Editing an antibody Fv against a Methylomagnum ishizawai DUF6794 protein

The target, a DUF6794 domain-containing protein: MNTPHAPFDPKSEPDCPLTLHDAVARTLDHLSEREARIIAHLPETGLEELNRYGLGADIRKRFALWRGNRGLMAACGALNPEDASLEIIRAVWERLRAG

The starting Fv: VH: EVKLHQSGAELVNPGASVKISCKAPGYTLTRSDIEWVKQRPGHGLEWIGEILRTLGLINYNEKFKDKATFTADTSSNTAYMQLSSLTSDDSAVYYCAKENGNYWGQGTTVTVSS VL: DIELTQSPSSMYASLGERVTITCKASQDIGGYLNWFQQKPGKSPKTLIYHASKLEDGVPSRFSGSGSGQDYSLIISSLEFEDMGIYYCLQDLTPTETFGGGTKLELK

Folding the sequences together gives this model.
Amino acid sequence: MNTPHAPFDPKSEPDCPLTLHDAVARTLDHLSEREARIIAHLPETGLEELNRYGLGADIRKRFALWRGNRGLMAACGALNPEDASLEIIRAVWERLRAG
Amino acid sequence: EVKLHQSGAELVNPGASVKISCKAPGYTLTRSDIEWVKQRPGHGLEWIGEILRTLGLINYNEKFKDKATFTADTSSNTAYMQLSSLTSDDSAVYYCAKENGNYWGQGTTVTVSS
Amino acid sequence: DIELTQSPSSMYASLGERVTITCKASQDIGGYLNWFQQKPGKSPKTLIYHASKLEDGVPSRFSGSGSGQDYSLIISSLEFEDMGIYYCLQDLTPTETFGGGTKLELK
């Protein structure tokens, strides 16, 4: 029996992205120009720290990853919120480095 | 227009600490970068460091890493800089600034008595 | 740290004169250079960001140019209110650094 009512409901939370592309776009829009420049200059090894605190925590909260946004987690290829937010951050980082 | 309001002038003894506040009324610090700048007569402007709230990062100028400590209180929309182990070289005007809009605080004069 | 060498350290100029202040970086800073004006007793005020972009509300007689290591602030026709100290700042990466300043005085 399929139930349309998971704890997270995308119809009631239209501000939560359901795709990696949309999550990246919303994250970029949230960053100041200076924050974007700092991220662009990080080595790849710096992304774990960014994911553990601040930006990663903000992404996990704002995108409902702890509240069952499984569509976004699946779109990120992730089994948990921390891996999903890391994938979003990596994609943001790659976008900012490409200019 | 966003305006930054800093705490008042401080006259302090050598070796003491001082905590300067920077309030951004009508603006939330959770989405703001705050920078701190020192100005002494004859020494121009020096960047002390910044707090990047969205990234959860704090960057200190190496020169000030053992002198300055940045904190923030989002419930009161206030950023703080604490200066420790004060000497006469710390006598200066200190500014907070928001890079995003070129808004500066009015400055806080710290005078370390000799 | 990236050093900024600002020239001249002070100067006198006449009303209506074209004024040029230079800022040389110790390495390529990719145009991440800002110019500030500080009038006596006041906080600094941004004039130019990203080498050449004029901040809102700044008179059009101010302009910035340059790339790589070499940058200039230009006042096309000096006015009485332009007296003060001018600073460059690089913000490519932390630690950010200011130039030594240029005190501009009217003859």

All structures and binding effects here are computed, not measured. H: and L: mark the antibody's heavy and light chains, unprefixed residues belong to the target, and numbering runs sequentially along each chain.

The site is mostly helical, with charged residues beside a hydrophobic patch formed by Ile38, Ile39, Leu50 and Leu55. In the starting model, CDR-H2 covers that patch and neighbouring Glu35. Target Arg34 pairs with H:Glu50 and L:Glu96, while Arg37 meets L:Asp91 and L:Tyr32. This Fv is the current lead as we begin.

Design 1. H:Leu55→Arg replaces the CDR-H2 leucine that rests against target Glu35, Ile38, Ile39, Leu50 and Leu55. Given this edit, the design is expected to fall far short of the current lead in binding. No reliable pose emerges, but a charged group would probably be costly to bury among those aliphatic side chains.

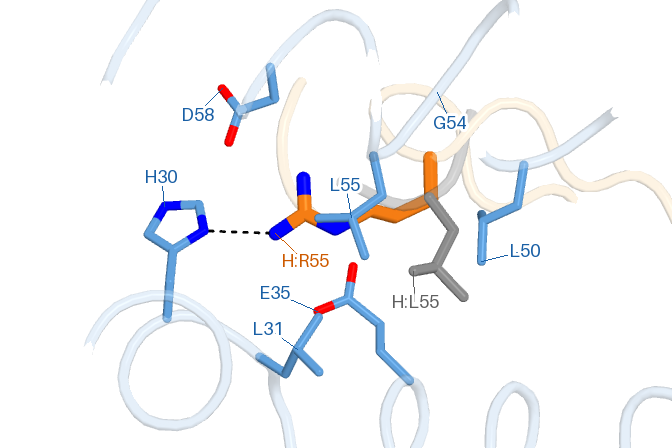
H:Leu55→Arg near target Glu35, Leu50 and Leu55, with the old side chain gray, the new one orange and target residues blue. The close-ups each come from a single predicted structure, whose polar contacts are dashed; the text counts only contacts that most of the models share.

Design 2. H:Leu55→Tyr puts an aromatic ring in place of the same leucine on the hydrophobic patch. According to the prediction, this design binds far worse than the current lead. Its placement is uncertain, though a plausible reading is that the long, flat phenol cannot fit where a compact, branched side chain does.

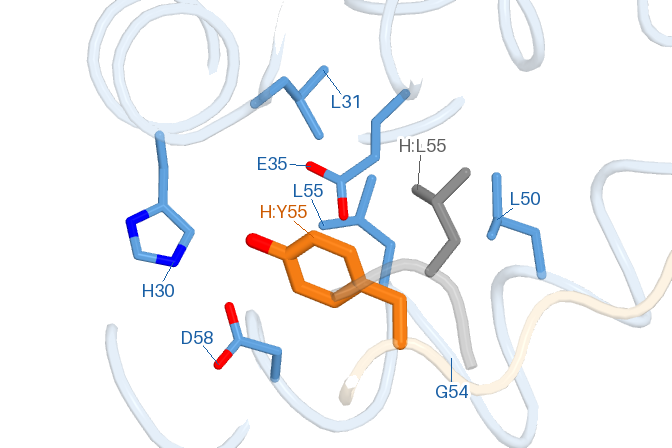
H:Leu55→Tyr, with target Leu31, Glu35, Leu50 and Leu55.

Design 3. H:Leu52→Phe + H:Leu55→Tyr changes both that leucine and a CDR-H2 neighbour lying against target Ile38. The design is predicted to associate much less readily than the current lead, and it finds no dependable binding position. Phenylalanine does not rescue the tyrosine, and its own effect cannot be separated out.

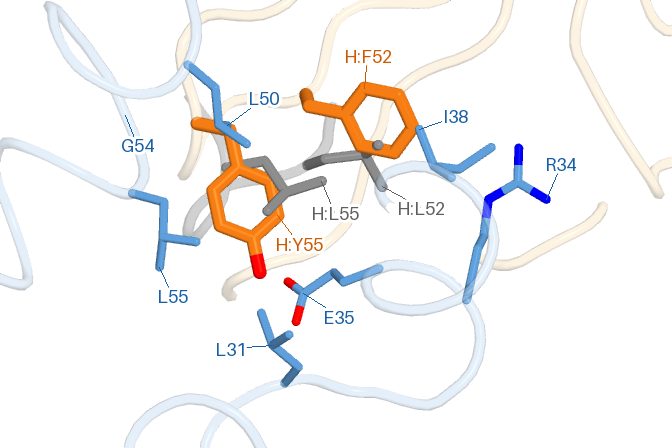
H:Leu52→Phe + H:Leu55→Tyr, with target Glu35, Ile38 and Leu50.

Design 4. H:Leu55→Asn + H:Glu99→Arg makes the patch-covering residue polar and reverses a CDR-H3 charge that has no persistent target contact. The pair is expected to weaken the complex greatly, leaving its geometry unresolved. Asparagine is roughly leucine's size, so lost hydrophobicity is a reasonable suspect, but the charge reversal could also contribute.

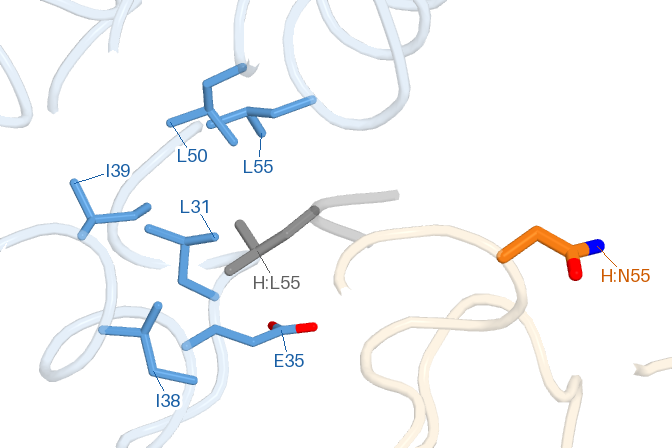
H:Leu55→Asn laid onto the earlier design's pose, with target Ile38, Ile39, Leu50 and Leu55.

Design 5. H:Asn100→Asp adds a negative charge at a CDR-H3 position with no lasting contact to the target. The computed result is a gain in affinity, and the edit is carried forward in the current lead. The aspartate makes no stable contact either. Elsewhere, L:Pro94 settles against target His41, while H:Asp33 loses its hydrogen bond to Ser32 and H:Thr54 its backbone hydrogen bond to Glu35. These shifts do not clearly explain the gain.

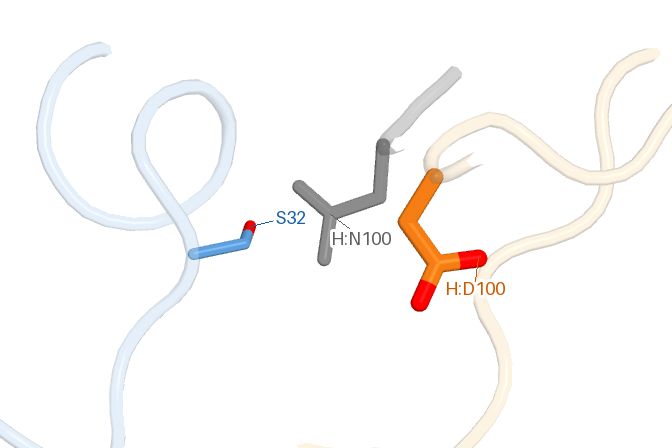
H:Asn100→Asp, with target Ser32.

Design 6. L:Asp91→Ser replaces a CDR-L3 residue that forms a salt bridge with target Arg37 and backbone hydrogen bonds to Arg34 and Arg37. With serine here, binding is expected to fall short of the current lead. Those hydrogen bonds survive, but the salt bridge goes. L:Thr93 and L:Pro94 also lose their backbone bonds to Arg34, and L:Pro94 leaves Ile38, although H:Asp33 regains Ser32. The carboxylate may therefore help hold the whole loop against the helix.

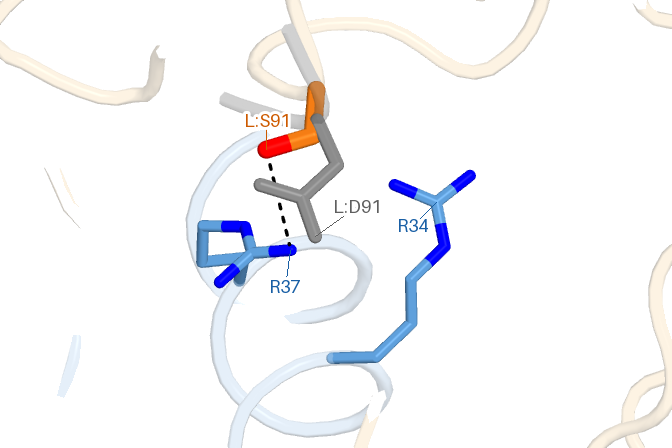
L:Asp91→Ser, with target Arg34 and Arg37.

Design 7. H:Leu52→Pro + H:Leu57→Asn exchanges CDR-H2 leucines that touch target Ile38 and Leu50, respectively. The prediction has this design binding far worse than the current lead. There is no trustworthy pose to inspect. Proline could distort the loop and asparagine could give up hydrophobic contact, so either or both may be responsible.

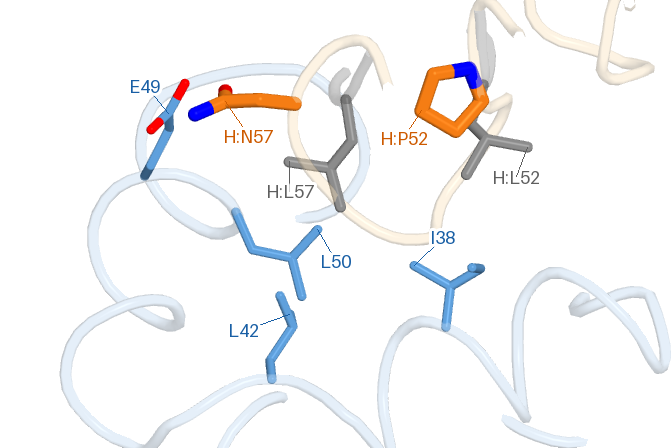
H:Leu52→Pro + H:Leu57→Asn laid onto the earlier design's pose, with target Ile38, Leu42 and Leu50.

Design 8. L:Glu96→Trp replaces the CDR-L3 glutamate that lies along target Arg34 and pairs with its charge. The edit is expected to weaken the complex. Tryptophan only grazes Arg34, and H:Leu57 loses contact with Leu50. The salt bridge is gone too, but the trouble may be a bulky indole that fits poorly and disturbs packing across the site.

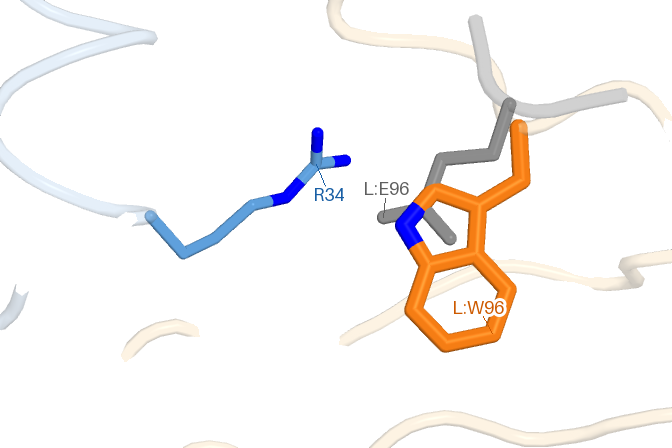
L:Glu96→Trp, with target Arg34.

Design 9. H:Thr54→Arg alters a CDR-H2 residue that touches and hydrogen-bonds to target Glu35, and bonds backbone to backbone with target Leu55. Modelled affinity rises, and this design becomes the current lead. Arginine keeps the backbone link and the packing on Glu35, forms a salt bridge with that glutamate, and hydrogen-bonds to the backbone of His30. Its reach and positive charge seem well matched to this polar edge of the patch.

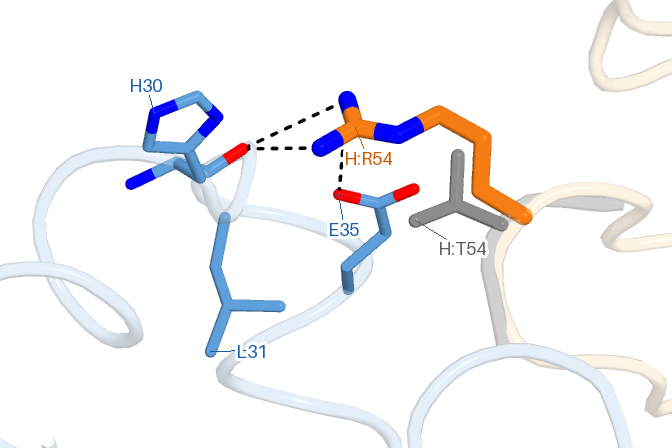
H:Thr54→Arg, with target His30, Leu31 and Glu35.

Design 10. H:Asn59→Asp + L:Tyr32→His changes a CDR-H2 residue that just brushes target Arg34 and Ile38, along with the CDR-L1 ring resting on Arg37. The design is predicted to associate far less readily than the current lead. It cannot be placed with confidence. A smaller ring may support Arg37 less well, or a carboxylate may be unwelcome near Ile38, but neither edit is tested alone.

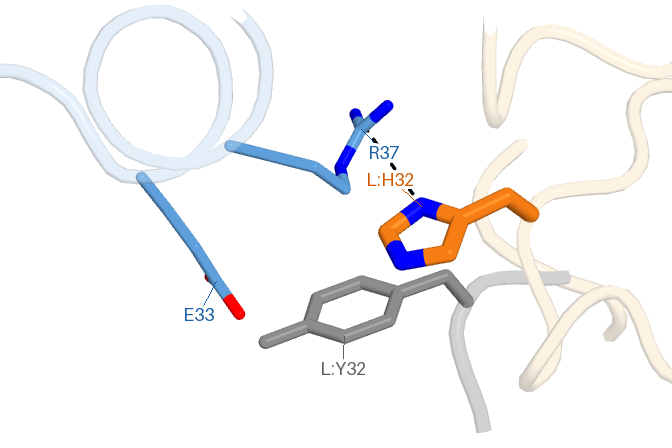
L:Tyr32→His, with target Glu33 and Arg37.

Design 11. L:Tyr32→Asp + L:Pro94→Leu replaces the same ring on Arg37 and a CDR-L3 proline that contacts Ile38 and His41 and makes a backbone hydrogen bond to Arg34. Given these edits, the design is expected to trail the current lead in binding. Leucine preserves the proline's contacts. The new aspartate forms a salt bridge with Arg37, but L:Asp91 loses its own. This looks like trading one ion pair for another while sacrificing aromatic packing, though losing proline's rigidity could matter too.

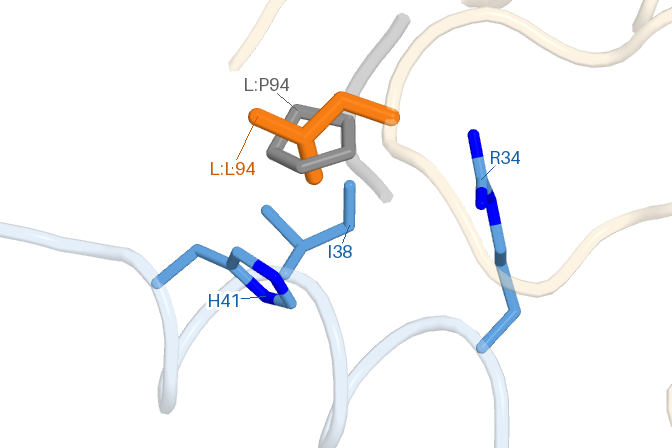
L:Pro94→Leu, with target Arg34, Ile38 and His41.

Design 12. L:Asp91→Ser returns, now with H:Arg54 present, and the aspartate it replaces still has its Arg37 salt bridge and backbone bonds to Arg34 and Arg37. According to the prediction, the design binds worse than the current lead. Serine retains only the backbone bond to Arg37. L:Thr93 and L:Pro94 again release Arg34, and L:Pro94 comes off His41, which supports the idea that the aspartate anchors CDR-L3.

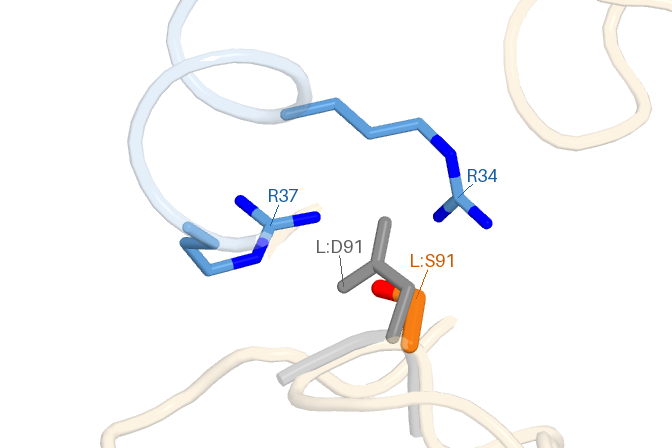
L:Asp91→Ser, shown beside target Arg34 and Arg37.

Design 13. H:Ile58→Leu + L:Glu96→Ile combines a conservative CDR-H2 swap, at a position without consistent target contact, with removal of the glutamate that packs and pairs with Arg34. Computed affinity improves, and both edits enter the current lead. H:Leu58 also makes no steady contact, while L:Ile96 lies against Arg34 without a salt bridge. With H:Glu50 still supplying a countercharge, compact nonpolar packing may be enough here, although the gain cannot be assigned to either edit alone.

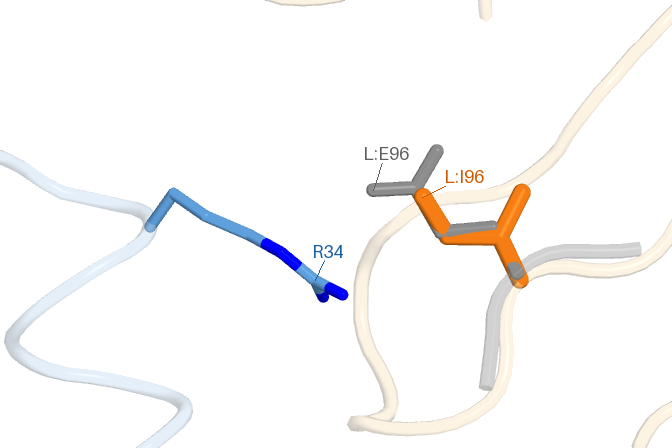
L:Glu96→Ile, with target Arg34.

Design 14. H:Gly56→Pro replaces a CDR-H2 glycine in glancing contact with target Glu49 and Gly54. The edit is expected to weaken the complex substantially. Proline does sit against Gly54, so the contacts do not account for the loss. The loop may need backbone angles that glycine allows and proline's ring forbids.

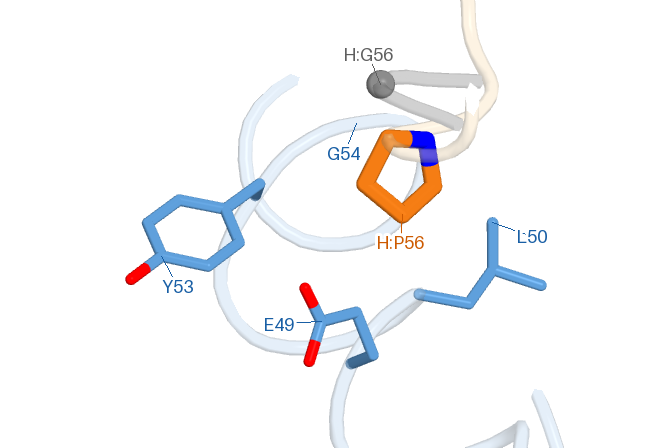
H:Gly56→Pro, with target Glu49, Leu50, Tyr53 and Gly54.

Design 15. H:Leu57→Phe enlarges the CDR-H2 side chain that lies against target Glu49 and Leu50. This design is predicted to associate much less readily than the current lead. The ring keeps Leu50, leaves Glu49 and reaches Ile38 and Leu42. Those contacts look reasonable and offer no clear explanation, though accommodating the ring may strain nearby packing.

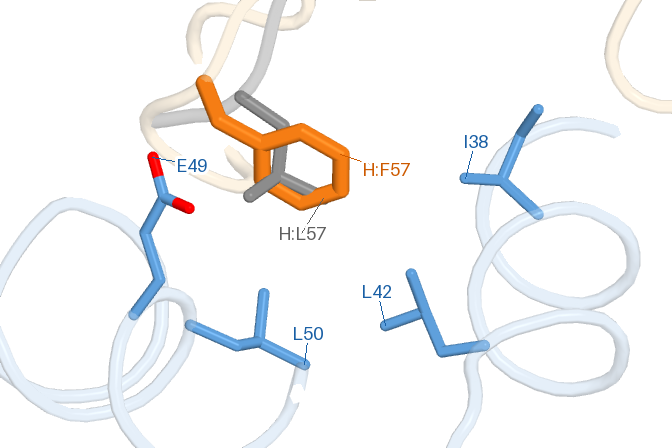
H:Leu57→Phe, with target Ile38, Leu42, Glu49 and Leu50.

The best overall is design 13: VH: EVKLHQSGAELVNPGASVKISCKAPGYTLTRSDIEWVKQRPGHGLEWIGEILRRLGLLNYNEKFKDKATFTADTSSNTAYMQLSSLTSDDSAVYYCAKEDGNYWGQGTTVTVSS VL: DIELTQSPSSMYASLGERVTITCKASQDIGGYLNWFQQKPGKSPKTLIYHASKLEDGVPSRFSGSGSGQDYSLIISSLEFEDMGIYYCLQDLTPTITFGGGTKLELK

It carries H:Thr54→Arg + H:Ile58→Leu + H:Asn100→Asp + L:Glu96→Ile and is predicted to bind far better than the starting Fv, with moderate confidence in the modelled interface.

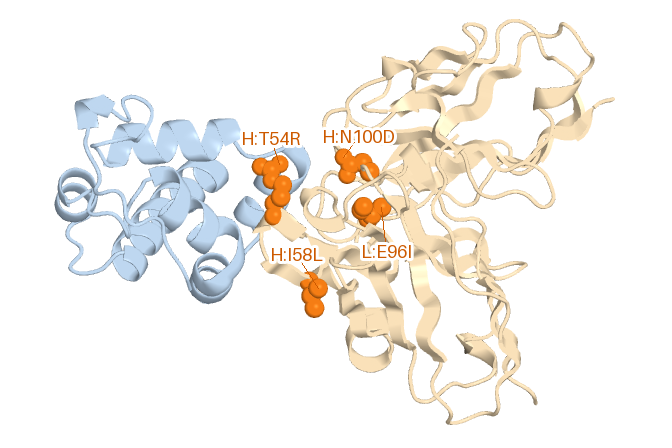
The final complex, with the target pale blue, the Fv pale orange and side chains that differ from the start as orange spheres.

Against this target, the predictions favor aliphatic side chains over the hydrophobic patch and complementary charges around it. H:Leu55 covers the patch, flanked by H:Leu52 and H:Leu57, with H:Gly56 probably permitting the loop's shape. At the edge, the long, positive H:Arg54 engages target Glu35 and His30. Target Arg37 is best served by acidic L:Asp91 and aromatic L:Tyr32. Arg34 takes a countercharge from H:Glu50, hydrogen bonds from the CDR-L3 backbone and compact packing from L:Ile96, while L:Pro94 covers Ile38 and His41. H:Asp100 is also favored, for no evident structural reason.

The predictions argue against arginine or tyrosine at H:55, proline at H:56, large aromatics at H:57 or L:96, and giving up the carboxylate at L:91.